The target is a DUF3775 domain-containing protein from Sphingomonadales, possibly a single domain of it.

Target sequence: MDRRSILASLLAFDRPLPELNDALDGLEWSDEPVETLRRTHIAAVVRRFAAATLTAGEVEAWASLVESREDLGFEPRHEEAIADALFDLGNPDLQGALHEIVDDLLEALEG

Starting nanobody (VHH), numbered sequentially along the chain: DVQLQASGGGSVQAGGSLRLSCVASQNISDFVGMGWYRQVPGSQRERVALISKDRTLYAGSVEGRFTISRDNAKNSIYLQMNNLKPEDSAVYYCRALKGRNYWGQGTQVTVSS

Co-folded model of the target and the binder:
């Protein structure tokens, strides 16, 4: 798969993290943003957590992996909302309490 | 583009302190957020401390021992690291967000028992 397709798959979180990590490890280093992290990507992950199709640990690991990429842009004019959401999702102190903030997260991302 | 220069690493005995600095090439008030991450060989980078305009976040493993701060006049963030433990040994990276993530080169911290 090419870089754009791998990053799109990462953002959609449409594969298990081990597969995404393997694919990302195969890429040559780049700091050119070829895909954009959007509020809709994060909201979809939050909804899957709320639906119990993702665990809090998977969500934390996903948020950390997305933040580590130098080849992702952030949605224009919504960087703060995205950064705040990732801040919460990647917070190990909230892992056991993530379900308590789902509605607040979705309101900040979609409101 | 944004460039970040991290410094202040070194070797210290357990229980000691270090202060890391990260200087940005532009006004840090323009960044959505900044932070410190660390990495040991063979592992993923992990969050250590993040700072945005309204909030700070710390990894549970550094709670009460590390303090992140920001000085807009010097275009810098800092990480005050107290009561260091051998498990804090890592390369520490500065990160800033403006449209995309920017990363510094890293500074080595080594804590001996």
């Amino acid at each position: 798969m090419d870089r754009r397709s791998i990053l799109a798959s990462l953002l959609a979180f449409d594969r298990p993290l081990p597969e995404l990590n393997d694919a990302l490890d195969g890429l040559e280093w780049s700091d050119e943003p070829v895909e954009t992290l959007r509020r809709t990507h994060i909201a979809a992950v939050v909804r899957r957590f709320a639906a119990a199709t993702l665990t809090a640990g998977e969500v934390e690991a996903w948020a950390s992996l997305v933040e580590s990429r130098e080849d992702l842009g952030f949605e224009p004019r919504h960087e703060e909302a995205i950064a705040d959401a990732l801040f919460d999702l990647g917070n190990p102190d909230l892992q056991g309490a993530l379900h308590e903030i789902v509605d607040d997260l979705l309101e900040a991302l979609e409101g | 583009d944004v460039q970040l220069q991290a410094s202040g690493g070194g070797s210290v005995q357990a229980g000691g302190s270090l202060r890391l600095s990260c200087v940005a090439s532009q006004n840090i008030s323009d960044f959505v957020g900044m932070g410190w991450y660390r990495q040991v060989p063979g592992s993923q980078r992990e969050r250590v401390a993040l700072i945005s305009k309204d909030r700070t976040l710390y990894a549970g493993s550094v709670e009460g021992r590390f303090t992140i701060s920001r000085d807009n006049a010097k275009n810098s963030i800092y990480l005050q690291m107290n009561n260091l433990k051998p498990e804090d040994s890592a390369v520490y990276y500065c990160r800033a967000l403006k449209g995309r993530n920017y990363w510094g080169q890293g500074t080595q911290v080594t804590v001996s028992s």

Every structure and binding outcome here is a computational prediction, and nothing has been measured.

## Design 1: L50→I/Y58→P

In the binder's CDR2, L50 rests against target F87 and Y58 grazes target N91. The L50→I/Y58→P variant's predicted affinity sinks below that of the current lead, the starting nanobody. I50 still meets F87, while P58 makes no lasting contact. Proline may strain the backbone, or the branched isoleucine may fit less well, but the two effects cannot be separated.

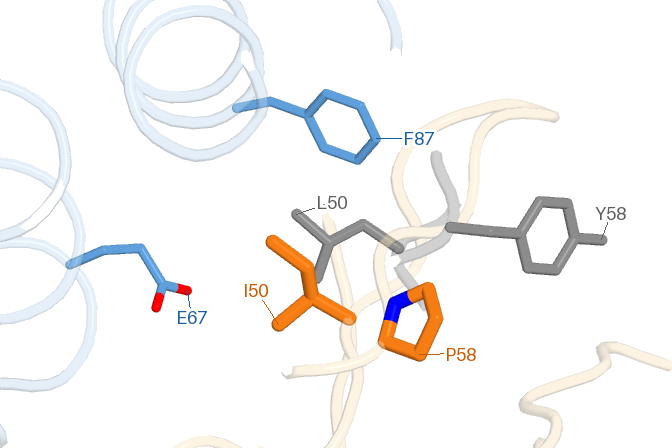
L50→I/Y58→P with target E67 and F87; close-ups show old side chains in gray, new ones in orange and target residues in blue. In every panel, a dashed line is a polar contact in that particular model; the description keeps to bonds found in a majority of the models.

## Design 2: L97→D/R100→Y

In CDR3, L97 lies against target F74, while R100 hydrogen-bonds to the backbone of target D31 and E70. Upon L97→D/R100→Y, the complex is predicted to form far less readily. No reliable binding arrangement emerges. Putting a charge beside F74 and removing arginine from an acidic patch are both plausible causes.

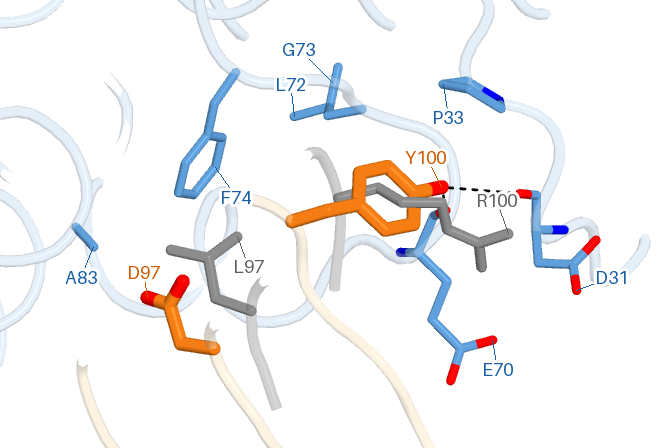
L97→D/R100→Y with target D31, E70 and F74 among the residues drawn.

## Design 3: G99→S

The backbone of CDR3's G99 hydrogen-bonds to the target's F74 backbone and to its E79. Introduced into the binder, G99→S gives a predicted affinity that is conserved. S99 keeps the F74 bond and loses the one to E79, while binder R100 gains a salt bridge to target D31. Backbone pairing needs no particular side chain, which may explain the tolerance.

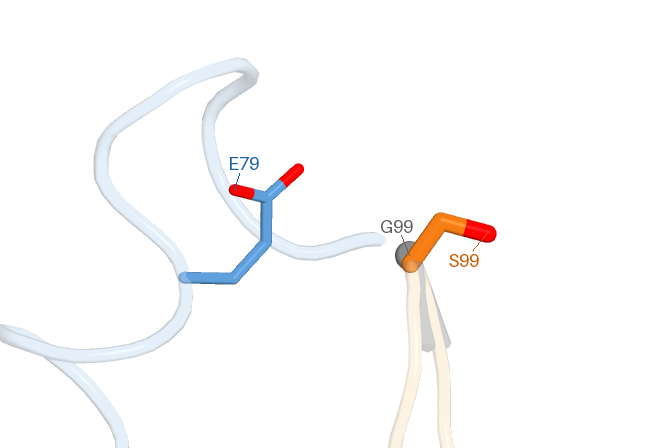
G99→S beside target E79.

## Design 4: R55→D

R55 in CDR2 forms salt bridges with target D84 and D88 and leans on target F87. Computed against the current lead, R55→D comes out flat for binding. D55 has no persistent contact, and binder R100 again picks up target D31. Despite their appealing chemistry, R55's salt bridges seem to add little net benefit.

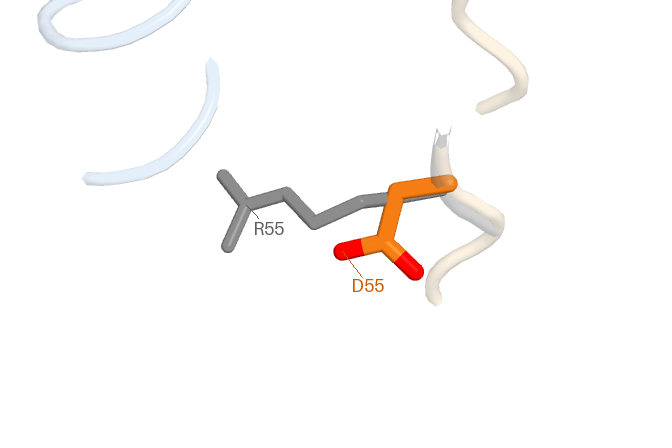
R55→D, with the old binder laid onto the new pose and no target residue near enough to draw.

## Design 5: L97→K

This design changes only L97, the CDR3 leucine against target F74. The L97→K variant's predicted affinity falls far below the current lead's. The model finds no dependable placement for the binder. Although the target is acidic, this spot probably needs a nonpolar side chain against the aromatic ring.

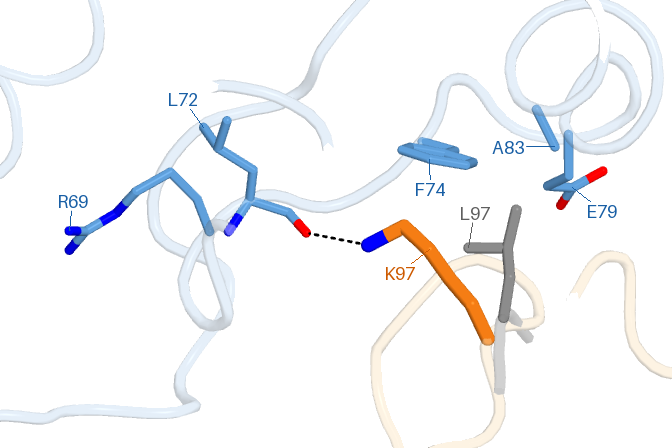
L97→K with target L72, F74, E79 and A83 among the residues drawn.

## Design 6: R55→K/G99→A

Binder R55 reaches target D84, F87 and D88, and the binder's G99 backbone binds target F74 and E79. Upon R55→K/G99→A, the modelled complex forms less readily. K55 retains only D84, and A99 only F74. Since R55→D and G99→S each shed contacts without penalty, these losses do not readily explain the decline.

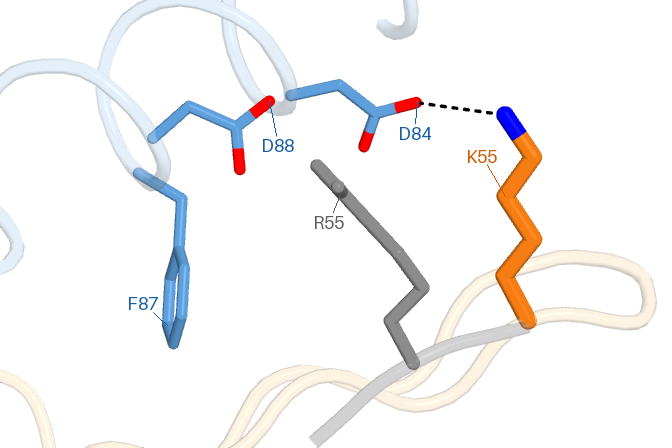
R55→K with target D84, F87 and D88.

## Design 7: L57→D

L57 in CDR2 sits against target F87 and N91. Introduced into the binder, L57→D leaves the expected affinity about the same. D57 stays on F87 but lets go of N91. Leucine's hydrophobic contact apparently contributes little here.

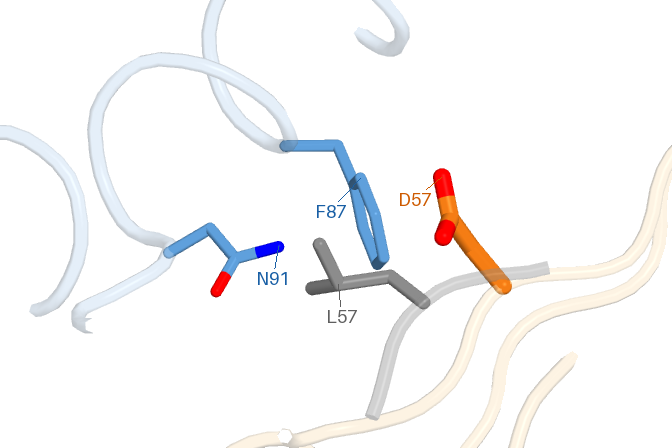
L57→D with target F87 and N91.

## Design 8: V32→I/G99→S

V32 in CDR1 nestles against target E79 and E80, and binder G99 bonds to target F74 and E79. Computed against the current lead, V32→I/G99→S is neutral for binding. I32 keeps valine's partners, while S99 now only brushes its own. The extra bulk at 32 seems to be accommodated without any clear gain.

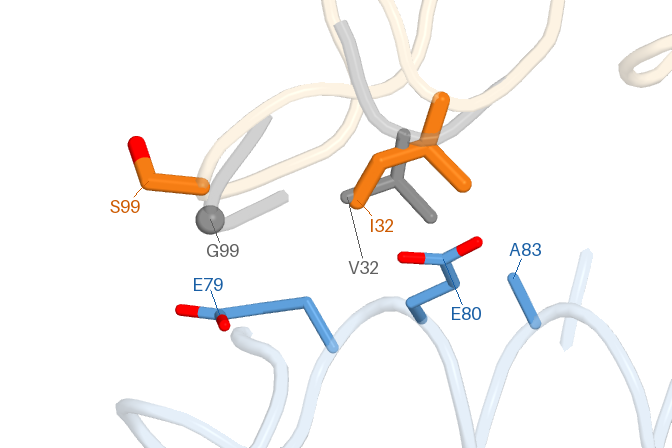
V32→I/G99→S with target E79, E80 and A83.

## Design 9: L57→R

Binder L57, which touches target F87 and N91, now becomes arginine. The L57→R variant's predicted affinity rises far above the current lead's, and the change is carried forward.

R57 still lies along F87, but it also forms salt bridges with target D84 and D88 and hydrogen-bonds to the D84 backbone. Arginine probably suits this helix face because its long stem can cover the ring while its charged tip reaches the flanking acids. Elsewhere, binder R100 gains a salt bridge to target D31, while binder R55 and R95 lose theirs to target D88 and E67, respectively.

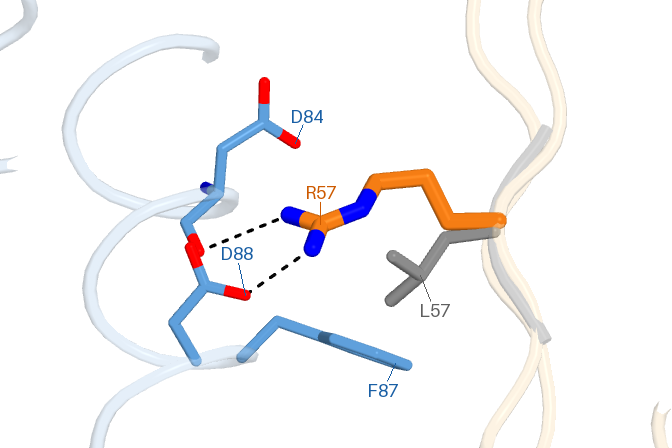
L57→R with target D84, F87 and D88, the old binder laid onto the new pose.

## Design 10: L97→Y

In the current lead, binder L97 contacts target F74 and E79. Upon L97→Y, the complex is expected to form much less readily. Y97 keeps F74, reaches target A83 and hydrogen-bonds to target E67. However, binder G99 loses its bond to E79, and binder R100 its bond to the target's E70 backbone. The larger ring may unseat CDR3, costing more than its new contacts return.

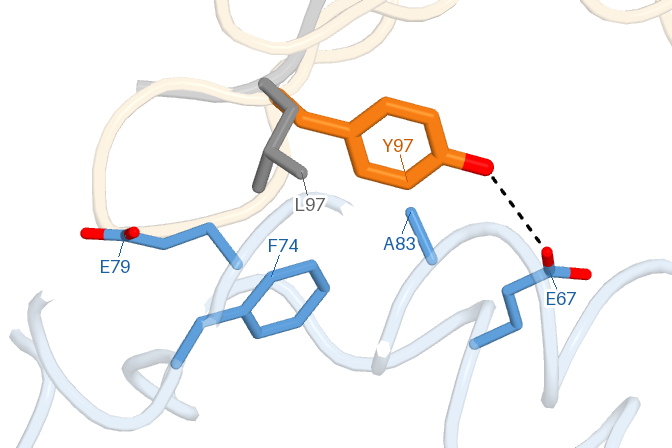
L97→Y with target E67, F74, E79 and A83.

## Design 11: V32→G/R57→K

Binder V32 rests on target E79 and E80, while binder R57 engages target D84, F87 and D88. Introduced together, V32→G/R57→K give a computed affinity that is conserved. G32 hardly reaches its neighbors, but K57 lies against D84 and F87 and keeps the D88 salt bridge. This suggests that a long, positive side chain is the important feature at 57, and that valine at 32 is dispensable.

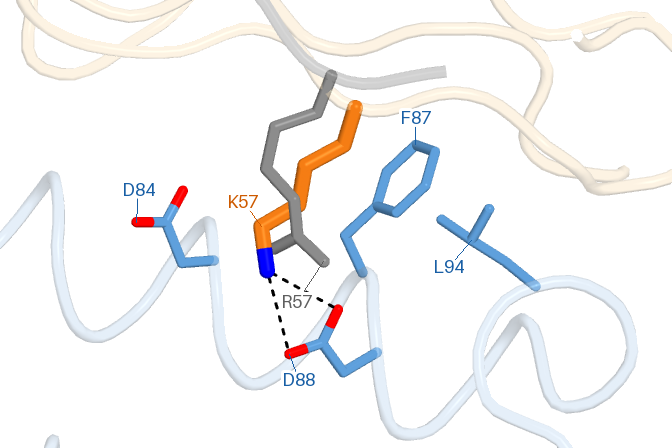
R57→K with target D84, F87, D88 and L94.

## Design 12: R57→A/L97→F

Binder R57 bridges target D84 and D88, and binder L97 meets target F74 and E79. Computed against the current lead, R57→A/L97→F is strongly negative for binding. The binder shifts, leaving A57 against target F87 and N91, and F97 against F74 alone. Binder K53 and R55 pick up D84 and D88, evidently without making up the loss. Either the missing charge or the added ring could be responsible.

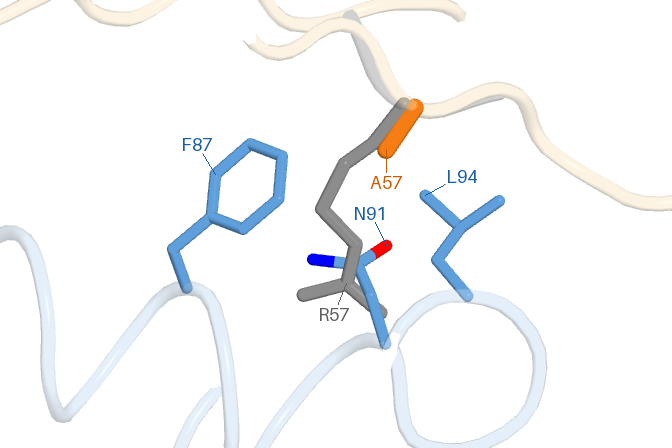
R57→A with target F87, N91 and L94, the old binder laid onto the new pose.

## Design 13: R57→N

Here the sole change is at binder R57, which spans target D84, F87 and D88. The R57→N variant's predicted affinity drops well below the current lead's. N57 touches F87 and hydrogen-bonds to target N91, but the salt bridges are gone and several CDR3 contacts disappear too. A short, neutral side chain apparently cannot replace a positive charge that reaches the aspartates.

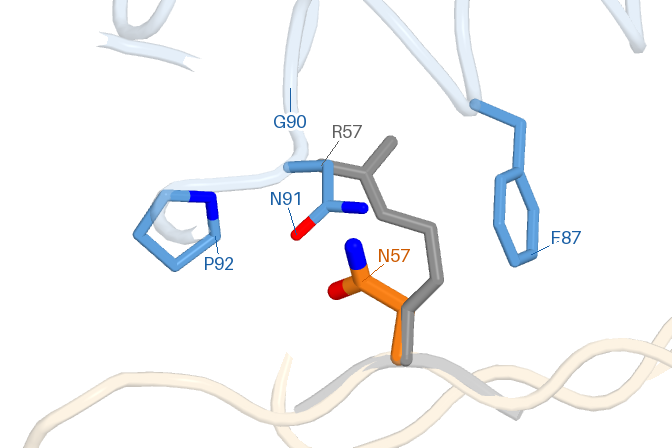
R57→N with target F87, G90, N91 and P92, the old binder laid onto the new pose.

## Design 14: V32→N/A59→N

Binder V32 contacts target E79 and E80, while A59 in CDR2 skims target F87 and D93. Upon V32→N/A59→N, the modelled complex forms about as readily. N32 keeps only E79, and N59 makes glancing contacts that extend to target N91 and P92. Both positions appear peripheral enough to accept a polar residue.

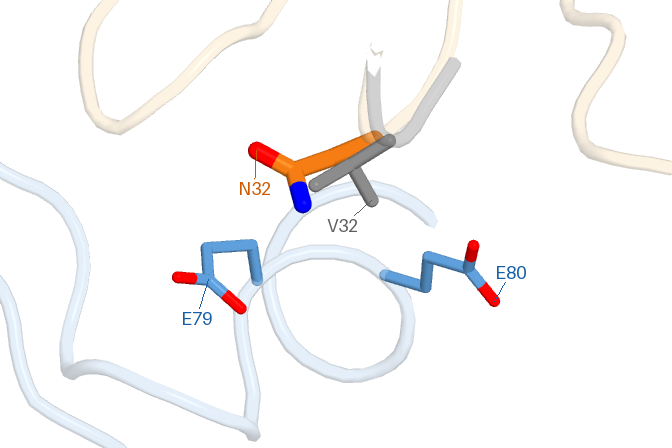
V32→N with target E79 and E80.

## Design 15: Y58→F/L97→W

Binder Y58 lightly touches target F87, and binder L97 sits against target F74 and E79. Introduced into the binder, Y58→F/L97→W severely compromises the predicted affinity. No trustworthy model of the complex results. Crowding by tryptophan would agree with the tyrosine result at 97, although a contribution from Y58→F cannot be excluded.

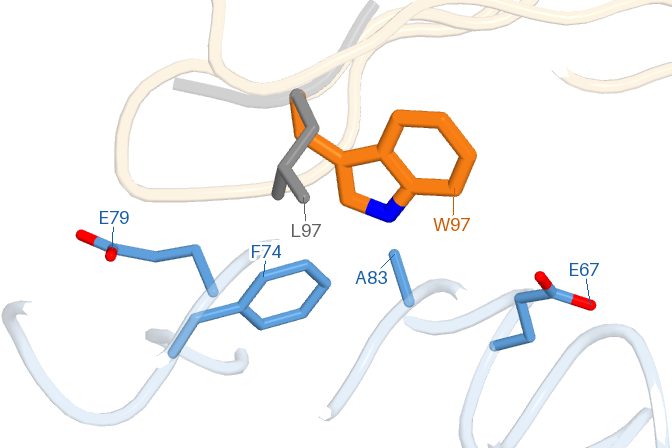
L97→W with target E67, F74, E79 and A83.

## Design 16: L50→S/R55→H

Binder L50 contacts target F87, and in the current lead binder R55 forms salt bridges with target E80 and D84. Computed against that lead, L50→S/R55→H is positive for binding, and both changes are kept.

S50 still touches F87, while H55 lies against E80 and hydrogen-bonds to D84. Binder R57 also settles against D84. Smaller neighbors may give that arginine more room, but neither change is tested alone.

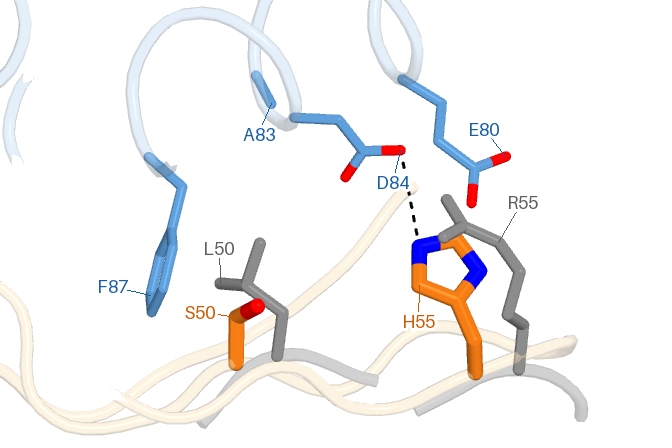
L50→S/R55→H with target E80, A83, D84 and F87.

## Design 17: G33→L/R95→L

Neither G33 in CDR1 nor R95 in CDR3 has a stable target contact in the current lead. The G33→L/R95→L variant's predicted affinity rises above that lead's, so both changes are carried forward. L33 just reaches target A83 and D84, and L95 makes no consistent contact. The contacts do not explain the gain, though better packing within the binder or removal of an unpaired charge might.

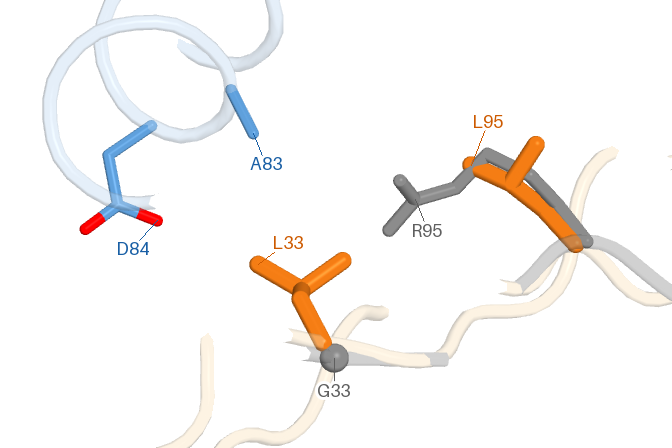
G33→L/R95→L with target A83 and D84.

## Design 18: G99→K/R100→E

The binder's G99 backbone bonds to target F74 and E79, while its R100 forms salt bridges with target D31 and E70. Upon G99→K/R100→E, the complex is predicted to form far less readily. The binder has no convincing placement. Glutamate would likely be repelled by the acids that arginine paired with, and lysine may crowd the backbone pairing, but their effects are not isolated.

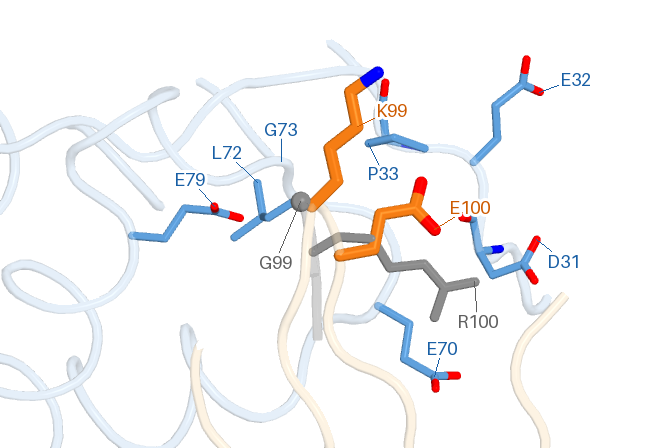
G99→K/R100→E with target D31, E70 and E79 among the residues drawn, the variant laid onto the earlier design's pose.

## What the predictions favor

The best design overall is design 17, which carries G33→L/L50→S/R55→H/L57→R/R95→L. Its interface is modelled with confidence, and its predicted binding is far better than the starting nanobody's.

Final sequence: DVQLQASGGGSVQAGGSLRLSCVASQNISDFVLMGWYRQVPGSQRERVASISKDHTRYAGSVEGRFTISRDNAKNSIYLQMNNLKPEDSAVYYCLALKGRNYWGQGTQVTVSS

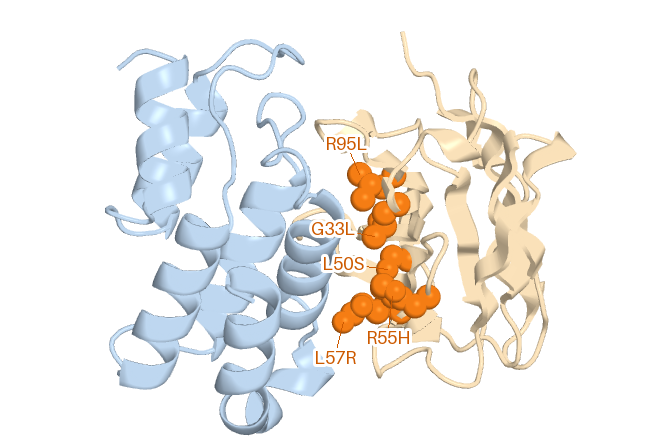
The whole final complex, with the target in pale blue, the binder in pale orange and side chains that differ from the start as orange spheres.

The predictions most clearly favor a long, positive side chain at binder position 57, lying across target F87 and reaching D84 and D88. Arginine has the best support, and lysine appears to serve too. In CDR3, they favor leucine at 97 against target F74, a small residue at 99 that preserves backbone pairing with F74, and arginine at 100 beside target D31 and E70, although 100 is never changed alone.

The binder's framework residues Y37, R47 and W103, along with CDR3's N101, contact the region around target E67 and remain untested. Serine at 50 with histidine at 55 is favored as a pair, as are leucines at 33 and 95. Position 32 tolerates varied side chains.

The changes to avoid are charged or bulky aromatic residues at 97, short replacements for R57 and, more tentatively, an acid at 100. Positive charge is not a general remedy for this acidic target: it is predicted to help at 57, to be dispensable at 55 and to harm at 97.